The starting design was a 125-residue nanobody modelled against an excisionase-family DNA-binding domain from Desulfovibrio.

Target sequence: MKERLNWREACEVLGCSKSTLYRLVANGQLRAFGVGSRGRWYSRTECERFVLDRCGMAVAPLAKAGASG

Starting nanobody: QVQLVESGGGSVQAGGSLRLSCAASGYTSSIQVVGWFRQAPGKEREGVAALLPGSGSTYYADSVKGRFTVSLDNAKNTVYLQMNSLKPEDTALYYCAARRRYSGSWGYISEFDYWGQGTQVTVSA

Computed backbone of the complex, before any changes:
Amino acid sequence: MKERLNWREACEVLGCSKSTLYRLVANGQLRAFGVGSRGRWYSRTECERFVLDRCGMAVAPLAKAGASG
Amino acid sequence: QVQLVESGGGSVQAGGSLRLSCAASGYTSSIQVVGWFRQAPGKEREGVAALLPGSGSTYYADSVKGRFTVSLDNAKNTVYLQMNSLKPEDTALYYCAARRRYSGSWGYISEFDYWGQGTQVTVSA
Repeated sequence: MKERLNWREACEVLGCSKSTLYRLVANGQLRAFGVGSRGRWYSRTECERFVLDRCGMAVAPLAKAGASG
Repeated sequence: QVQLVESGGGSVQAGGSLRLSCAASGYTSSIQVVGWFRQAPGKEREGVAALLPGSGSTYYADSVKGRFTVSLDNAKNTVYLQMNSLKPEDTALYYCAARRRYSGSWGYISEFDYWGQGTQVTVSA
């Protein structure tokens, strides 16, 4: 699964509307990356952690470096 | 409608291993997150590990990182929690929970929608 998401993919991960996604970005709860609306992307990991945090789970992914499965 | 059935709990000495299972049935394609929680007597329920079926991503609490592994068997609609190097402080009632995908609401339920019955894990010194 790709790490860089467009707004539709981010909404699918978050389970929210486009307007809700933009509100989360506007209030600093998620970051948007890239230049202009057509280059904008979102982090899959950040979106997934947002969902898990809102579900009451204080969890994190394994460290990316050195993980061998 | 999703039903979750846990199994695999039991008693083990410190340093031992157990594998918990969470068998899911019903509309499992609607599930966004499968999580394991635990609750020890006199303590609040805490998240232990999570798996997101859509991406296969796995997430862990600091207290279990490196010792516990969550995995999914899609053919059996079953999520496993492999618990290694068990410690007495891991003693708790372990719950499997599932959250379905939502759209358009963030004033919403901050909890999981479906819960298993819980399975007891007891780790003796």

Residues are numbered sequentially along each chain, without an antibody scheme. All structures and binding effects here were computed, not measured, and may be mistaken.

The nanobody sat mainly against a target helix and the loop following it. In CDR2, S55, S57 and Y59 hydrogen-bonded to target E48, while A50, Y59 and the binder's own L52 gathered around target L52. Framework residues F37, Y60 and K65 met the target loop between M57 and L62. In CDR1, Q32 bonded to the backbone of target V13. In CDR3, R99 and F112 lay against target C55, and W106 covered a patch around target F50.

## W106→Y

Binder W106, in CDR3, rested against target L14, C16, T20, F50 and R54. With W106→Y, the binder was predicted to grip the target better, and this variant became the incumbent, the best design so far and the base for further mutations.

Tyrosine kept only the contacts with target C16 and F50. The smaller ring may have fitted more comfortably, but the contacts alone did not explain the gain.

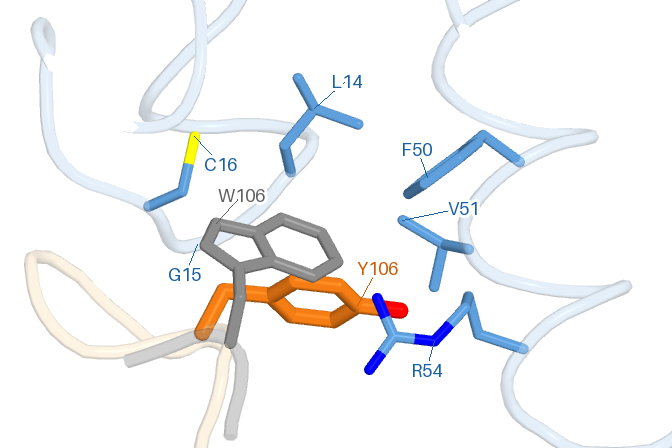
W106→Y near target L14, C16, F50 and R54, with the old binder laid onto the new pose (old side chain gray, new one orange, target residues blue). These views use one predicted model apiece and draw its polar contacts as dashes; only those that persist from model to model count as bonds in the text.

## L52→F

Binder L52, in CDR2, touched target E48 and L52. For the L52→F variant, the predicted strength of binding grew, and the mutation joined W106→Y in the incumbent.

Phenylalanine met the same residues, although binder V33 lost contact with target L52. A broader nonpolar side chain probably covered this face of the helix more fully.

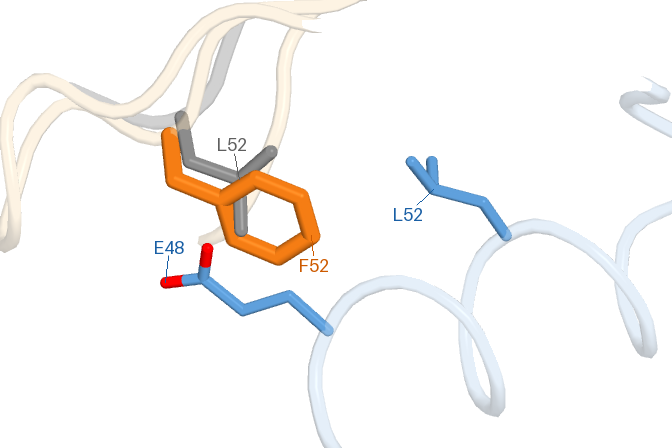
Binder L52→F beside target E48 and L52.

## Y59→V

Binder Y59, in CDR2, hydrogen-bonded to target E48 and lay across target E48, R49, L52, V59, A60 and P61. The computed call on Y59→V was far worse, so tyrosine stayed.

Valine reached only target L52 and V59. Binder Y60 and K65 also lost target L62, and binder S55 lost target R44. Valine branches right beside the backbone, and may have obstructed the target loop without replacing the ring's contacts.

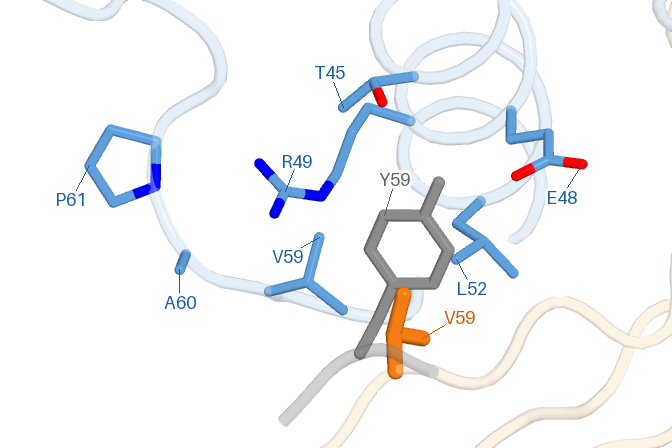
Binder Y59→V among target E48, R49, L52, V59 and P61.

## T58→K

Binder T58, in CDR2, only grazed target P61 and L62. The binder with T58→K was a predicted hit comparable to the incumbent, and was not adopted.

Lysine remained just as peripheral, which probably made the added charge tolerable. Binder Y108 and S110 picked up contact with target R54, to no evident benefit.

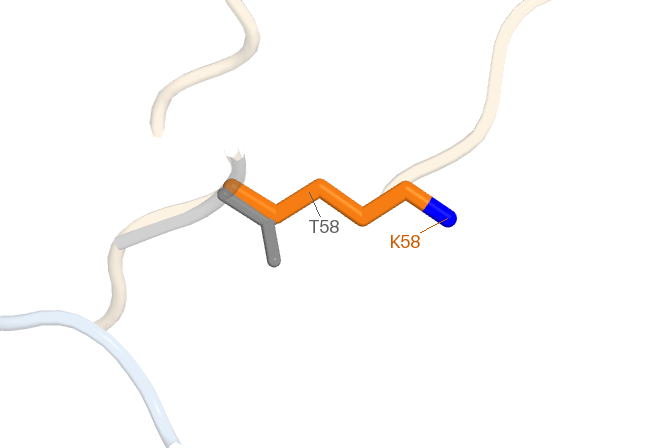
Binder T58→K, with no target residue near enough to draw.

## Y59→G

This mutation removed the binder side chain that stretched from target E48 to P61. The Y59→G mutant was expected to bind about as well as the incumbent, which stayed in place.

The pose shifted, and glycine merely brushed target L52 and the following loop. Binder T58 gained a backbone hydrogen bond with target A60, and binder F52 reached target V51. Some contacts disappeared, including the bond from binder Q32 to target V13. The rearrangement apparently compensated for the missing ring in a way valine had not allowed.

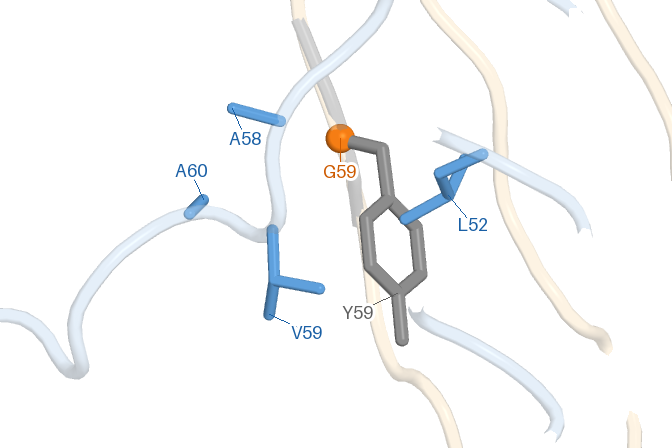
Binder Y59→G near target L52, A58, V59 and A60, with the old binder laid onto the new pose.

## Y59→I

Isoleucine replaced the same binder tyrosine, with its bond to target E48 and its broad contact across helix and loop. With Y59→I, the modelled grip was far worse, and the variant was dropped.

Like valine, isoleucine touched only target L52 and V59, and binder Y60 and K65 let go of target L62. The resemblance suggested that branching at the beta carbon suited this site poorly.

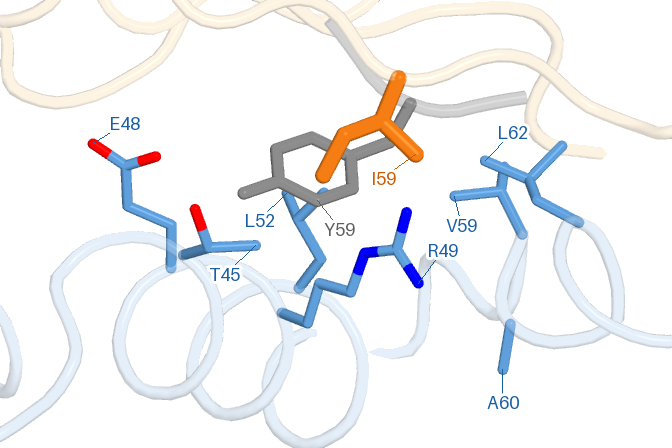
Binder Y59→I among target E48, R49, L52, V59 and L62.

## S55→T

In the incumbent, S55 of CDR2 touched target R44 and hydrogen-bonded to target E48. For the S55→T variant, predicted binding strength shrank, and serine was retained.

Threonine kept both interactions and added target M1. Binder S57 gained a hydrogen bond to target R44, and binder F52 reached target V51. These added contacts left the decline unexplained.

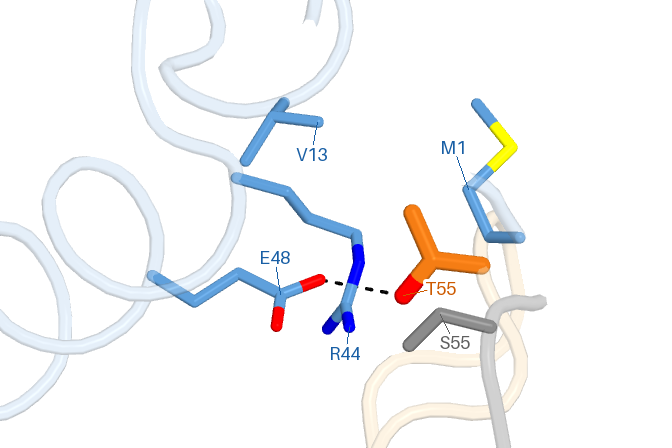
Binder S55→T near target M1, V13, R44 and E48.

## Y59→V + G107→A

Binder Y59 spanned the target's helix and loop, whereas G107, in CDR3, had no lasting contact. The computed call on Y59→V + G107→A was far worse, and neither mutation was kept.

Alanine touched target C16, and binder Y108 reached target T20 and R54. However, valine again held only target L52 and V59, and the framework lost both its contact with target L62 and its backbone bond to target A60. Given its earlier result alone, valine was the likely cause.

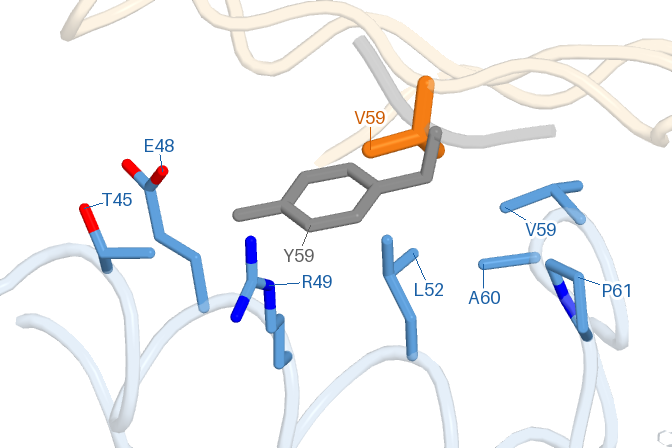
The pair's Y59→V mutation among target E48, R49, L52, V59 and A60.

## Y108→D + F112→L

In CDR3, Y108 made no consistent contact, while F112 lay against target C55 and M57. The binder with Y108→D + F112→L was a far weaker predicted hit than the incumbent, and was set aside.

Aspartate found no steady partner, and leucine kept target C55 but lost M57. Among other changes, binder I109 gained target F50 and the framework lost target L62. Reduced cover of the methionine may have contributed, but this pair could not apportion the loss.

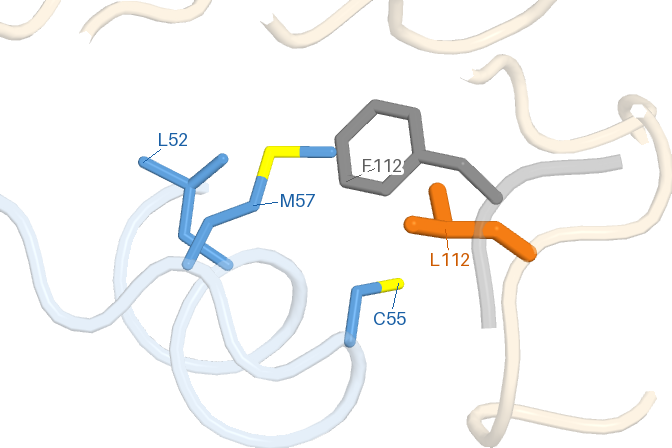
The pair's F112→L mutation near target L52, C55 and M57.

## G104→S

Binder G104, in CDR3, shared a backbone hydrogen bond with target S17. The G104→S mutant was expected to bind much as the incumbent did, and was not carried forward.

Serine lost that bond and only skimmed target G15 and C16, suggesting that the bond had contributed little overall.

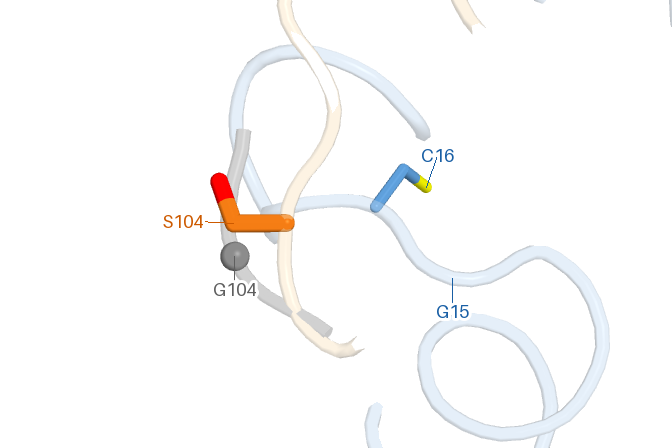
Binder G104→S beside target G15 and C16.

## F52→K

Binder F52 pressed against target E48 and L52. With F52→K, the binder was predicted to grip far worse, so phenylalanine remained.

The variant could not be placed reliably on the target, leaving no contacts to interpret. Although lysine might seem a natural partner for target E48, the site probably needed nonpolar cover, and burying a charge is costly.

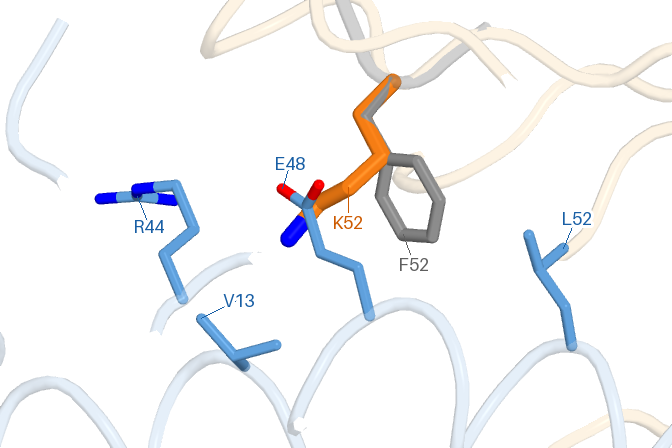
Binder F52→K near target V13, R44, E48 and L52, with the variant laid onto the earlier design's pose.

## Y102→R

Binder Y102, in CDR3, made only glancing contact with target E12 and G15. For the Y102→R variant, predicted binding strength persisted at about the same level, leaving the incumbent unchanged.

Arginine was equally marginal. It showed no salt bridge to target E12, which may be why the complementary charge brought nothing.

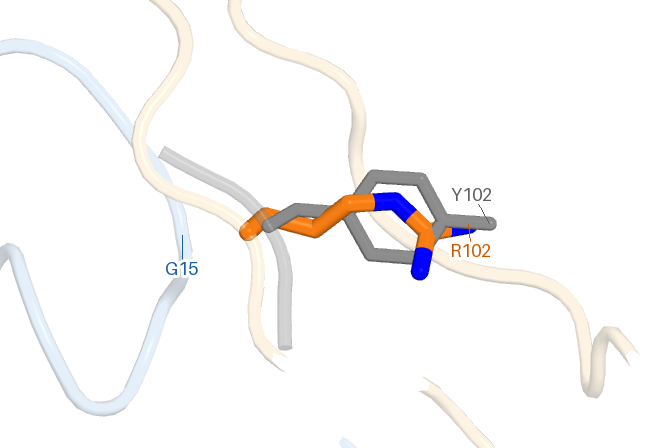
Binder Y102→R beside target G15.

## F52→I + Y102→K

Binder F52 covered target E48 and L52, while binder Y102 sat at the fringe near target E12 and G15. The computed call on F52→I + Y102→K was worse, and the pair was dropped.

Isoleucine kept target E48 but lost target L52, and lysine stayed at the fringe. Lost hydrophobic contact was the likelier cause, since binder position 102 had tolerated arginine, though neither mutation was tested alone.

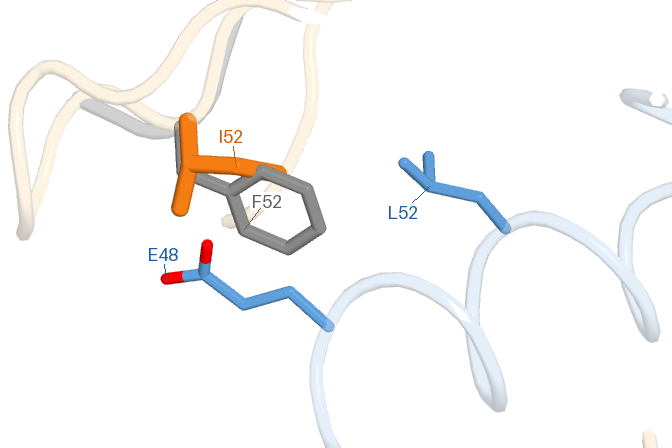
The pair's F52→I mutation beside target E48 and L52.

## Q32→E + F52→Y

Binder Q32 bonded to the backbone of target V13, and binder F52 rested on target E48 and L52. The binder with Q32→E + F52→Y was modelled as a far weaker hit, and the incumbent stood.

Glutamate lost the bond, plausibly because it lacks glutamine's hydrogen-bond donor. Tyrosine kept the ring's contacts and bonded to the backbone of target E48, while binder S55 lost target R44. Either the new charge near target E12 or a hydroxyl in a snug site could have been costly.

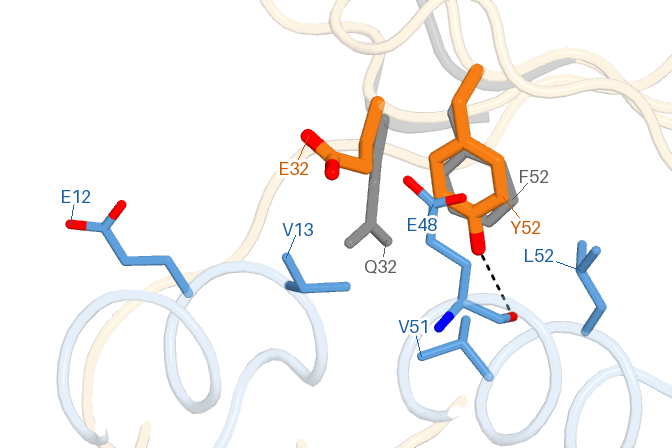
Binder Q32→E + F52→Y with target E12, V13, E48, V51 and L52.

## F112→L

Binder F112, which covered target C55 and M57, was now mutated alone. The F112→L mutant was expected to bind less avidly than the incumbent, and was not kept.

Leucine again held target C55 but missed M57, and binder K65 lost target L62. Gains elsewhere, including bonds from binder Q32 and R99 to the target backbone, did not compensate. The ring's reach to methionine probably mattered, and the steeper fall of the earlier pair suggested that Y108→D had added its own cost.

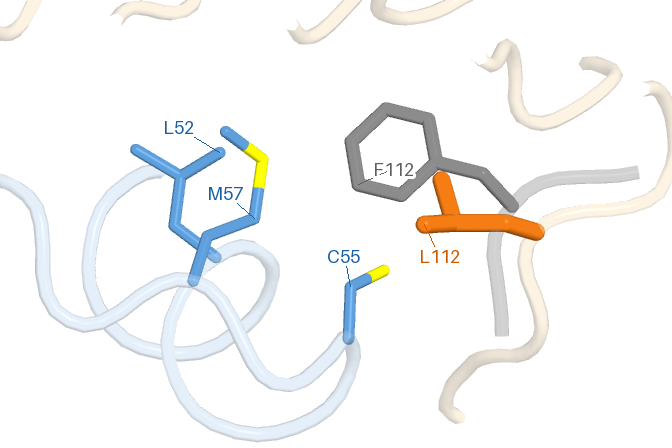
Binder F112→L near target L52, C55 and M57.

## F52→N + Y59→A

Both binder rings lay against target E48 and L52, with Y59 extending to the target loop. With F52→N + Y59→A, the predicted grip was far worse, and both rings were retained.

No dependable pose emerged. Removing both probably stripped too much nonpolar surface from CDR2, although their separate effects were unknown.

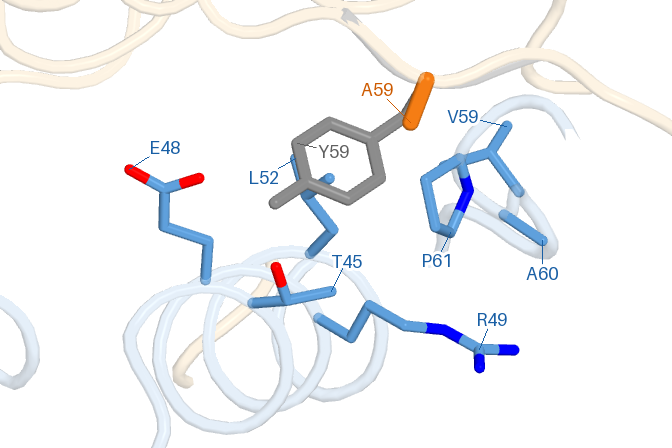
The pair's Y59→A mutation near target E48, R49, L52 and P61, with the variant laid onto the earlier design's pose.

## A50→G

Binder A50, in CDR2, tucked its methyl group against target L52 and M57. For the A50→G variant, computed binding strength shrank, so alanine stayed.

Glycine scarcely reached target M57, though binder F52 gained target V51. Deleting the methyl probably left a small hydrophobic gap or loosened the backbone.

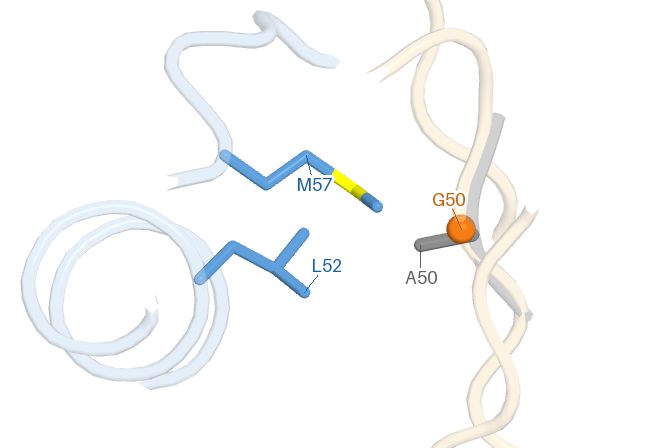
Binder A50→G beside target L52 and M57.

## G104→S + F112→L

Binder G104 bonded to the backbone of target S17, and binder F112 touched target C55 and M57. The predicted call on G104→S + F112→L was worse, and the incumbent remained.

Serine had no stable contact, and leucine once more lost target M57. Binder S55 and Y59 also lost target R44 and R49, respectively. The single variants pointed to F112→L as the cause.

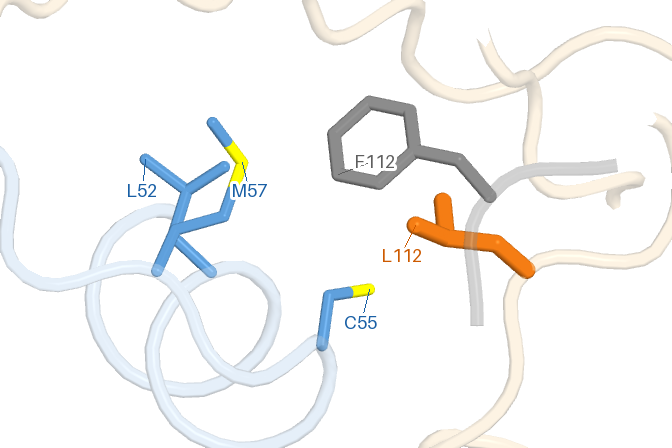
The pair's F112→L mutation beside target L52, C55 and M57.

## G107→S + Y108→L

Neither G107 nor Y108 of CDR3 touched the target consistently. The binder with G107→S + Y108→L was a stronger predicted hit than the incumbent, and replaced it.

Serine still had no steady partner, but leucine settled against target T20, L24, F50 and R54, with a backbone hydrogen bond to that arginine. Binder Y106 gained backbone hydrogen bonds to target T20 and R23, and binder Y102 met target G15. Leucine plausibly filled a largely nonpolar patch while serine influenced the loop's shape, but neither was tested alone.

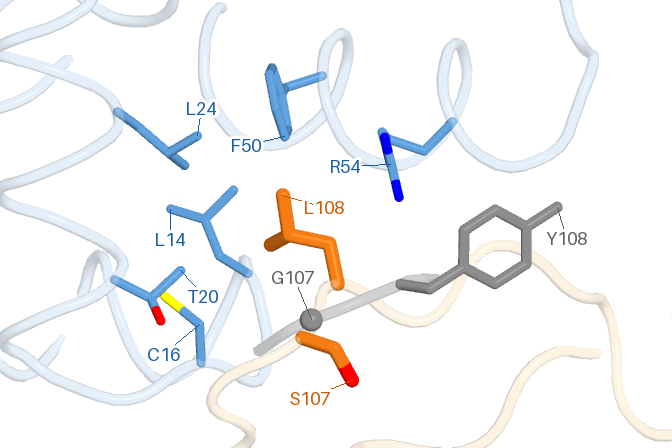
Binder G107→S + Y108→L among target L14, C16, T20, L24, F50 and R54.

## The resulting design

The best design carried L52→F + W106→Y + G107→S + Y108→L. It was predicted to bind far better than the starting nanobody, with a confidently modelled interface.

Final sequence: QVQLVESGGGSVQAGGSLRLSCAASGYTSSIQVVGWFRQAPGKEREGVAALFPGSGSTYYADSVKGRFTVSLDNAKNTVYLQMNSLKPEDTALYYCAARRRYSGSYSLISEFDYWGQGTQVTVSA

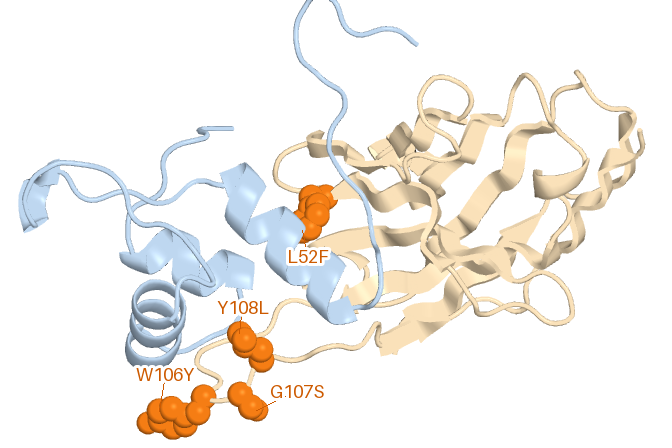
The whole final complex, with the target pale blue, the binder pale orange and side chains that differ from the start as orange spheres.

## What the target wanted

Around target E48 and L52, the predictions favored phenylalanine at binder position 52 and tyrosine at 59, supported by the serines at 55 and 57 that bonded to target E48. Glycine at binder 59 was tolerated with a shifted pose. Over target M57, they favored nonpolar cover from the methyl of binder A50 and the ring of binder F112.

Toward target T20, L24, F50 and R54, they favored a CDR3 with Y106 followed by the S107 and L108 pair, combining leucine contacts with backbone hydrogen bonds. Binder positions 58, 102 and 104 accepted the single mutations tried, without benefit.

The predictions argued most strongly against lysine at binder 52 and valine or isoleucine at 59, and also against glycine at 50, threonine at 55 and leucine at 112. Acidic residues at binder 32 or 108, and isoleucine, tyrosine or asparagine at 52, were suspect but appeared only in pairs. Overall, the predictions favored well-fitting nonpolar side chains at the core of the interface, and extra contacts alone were no assurance of improvement.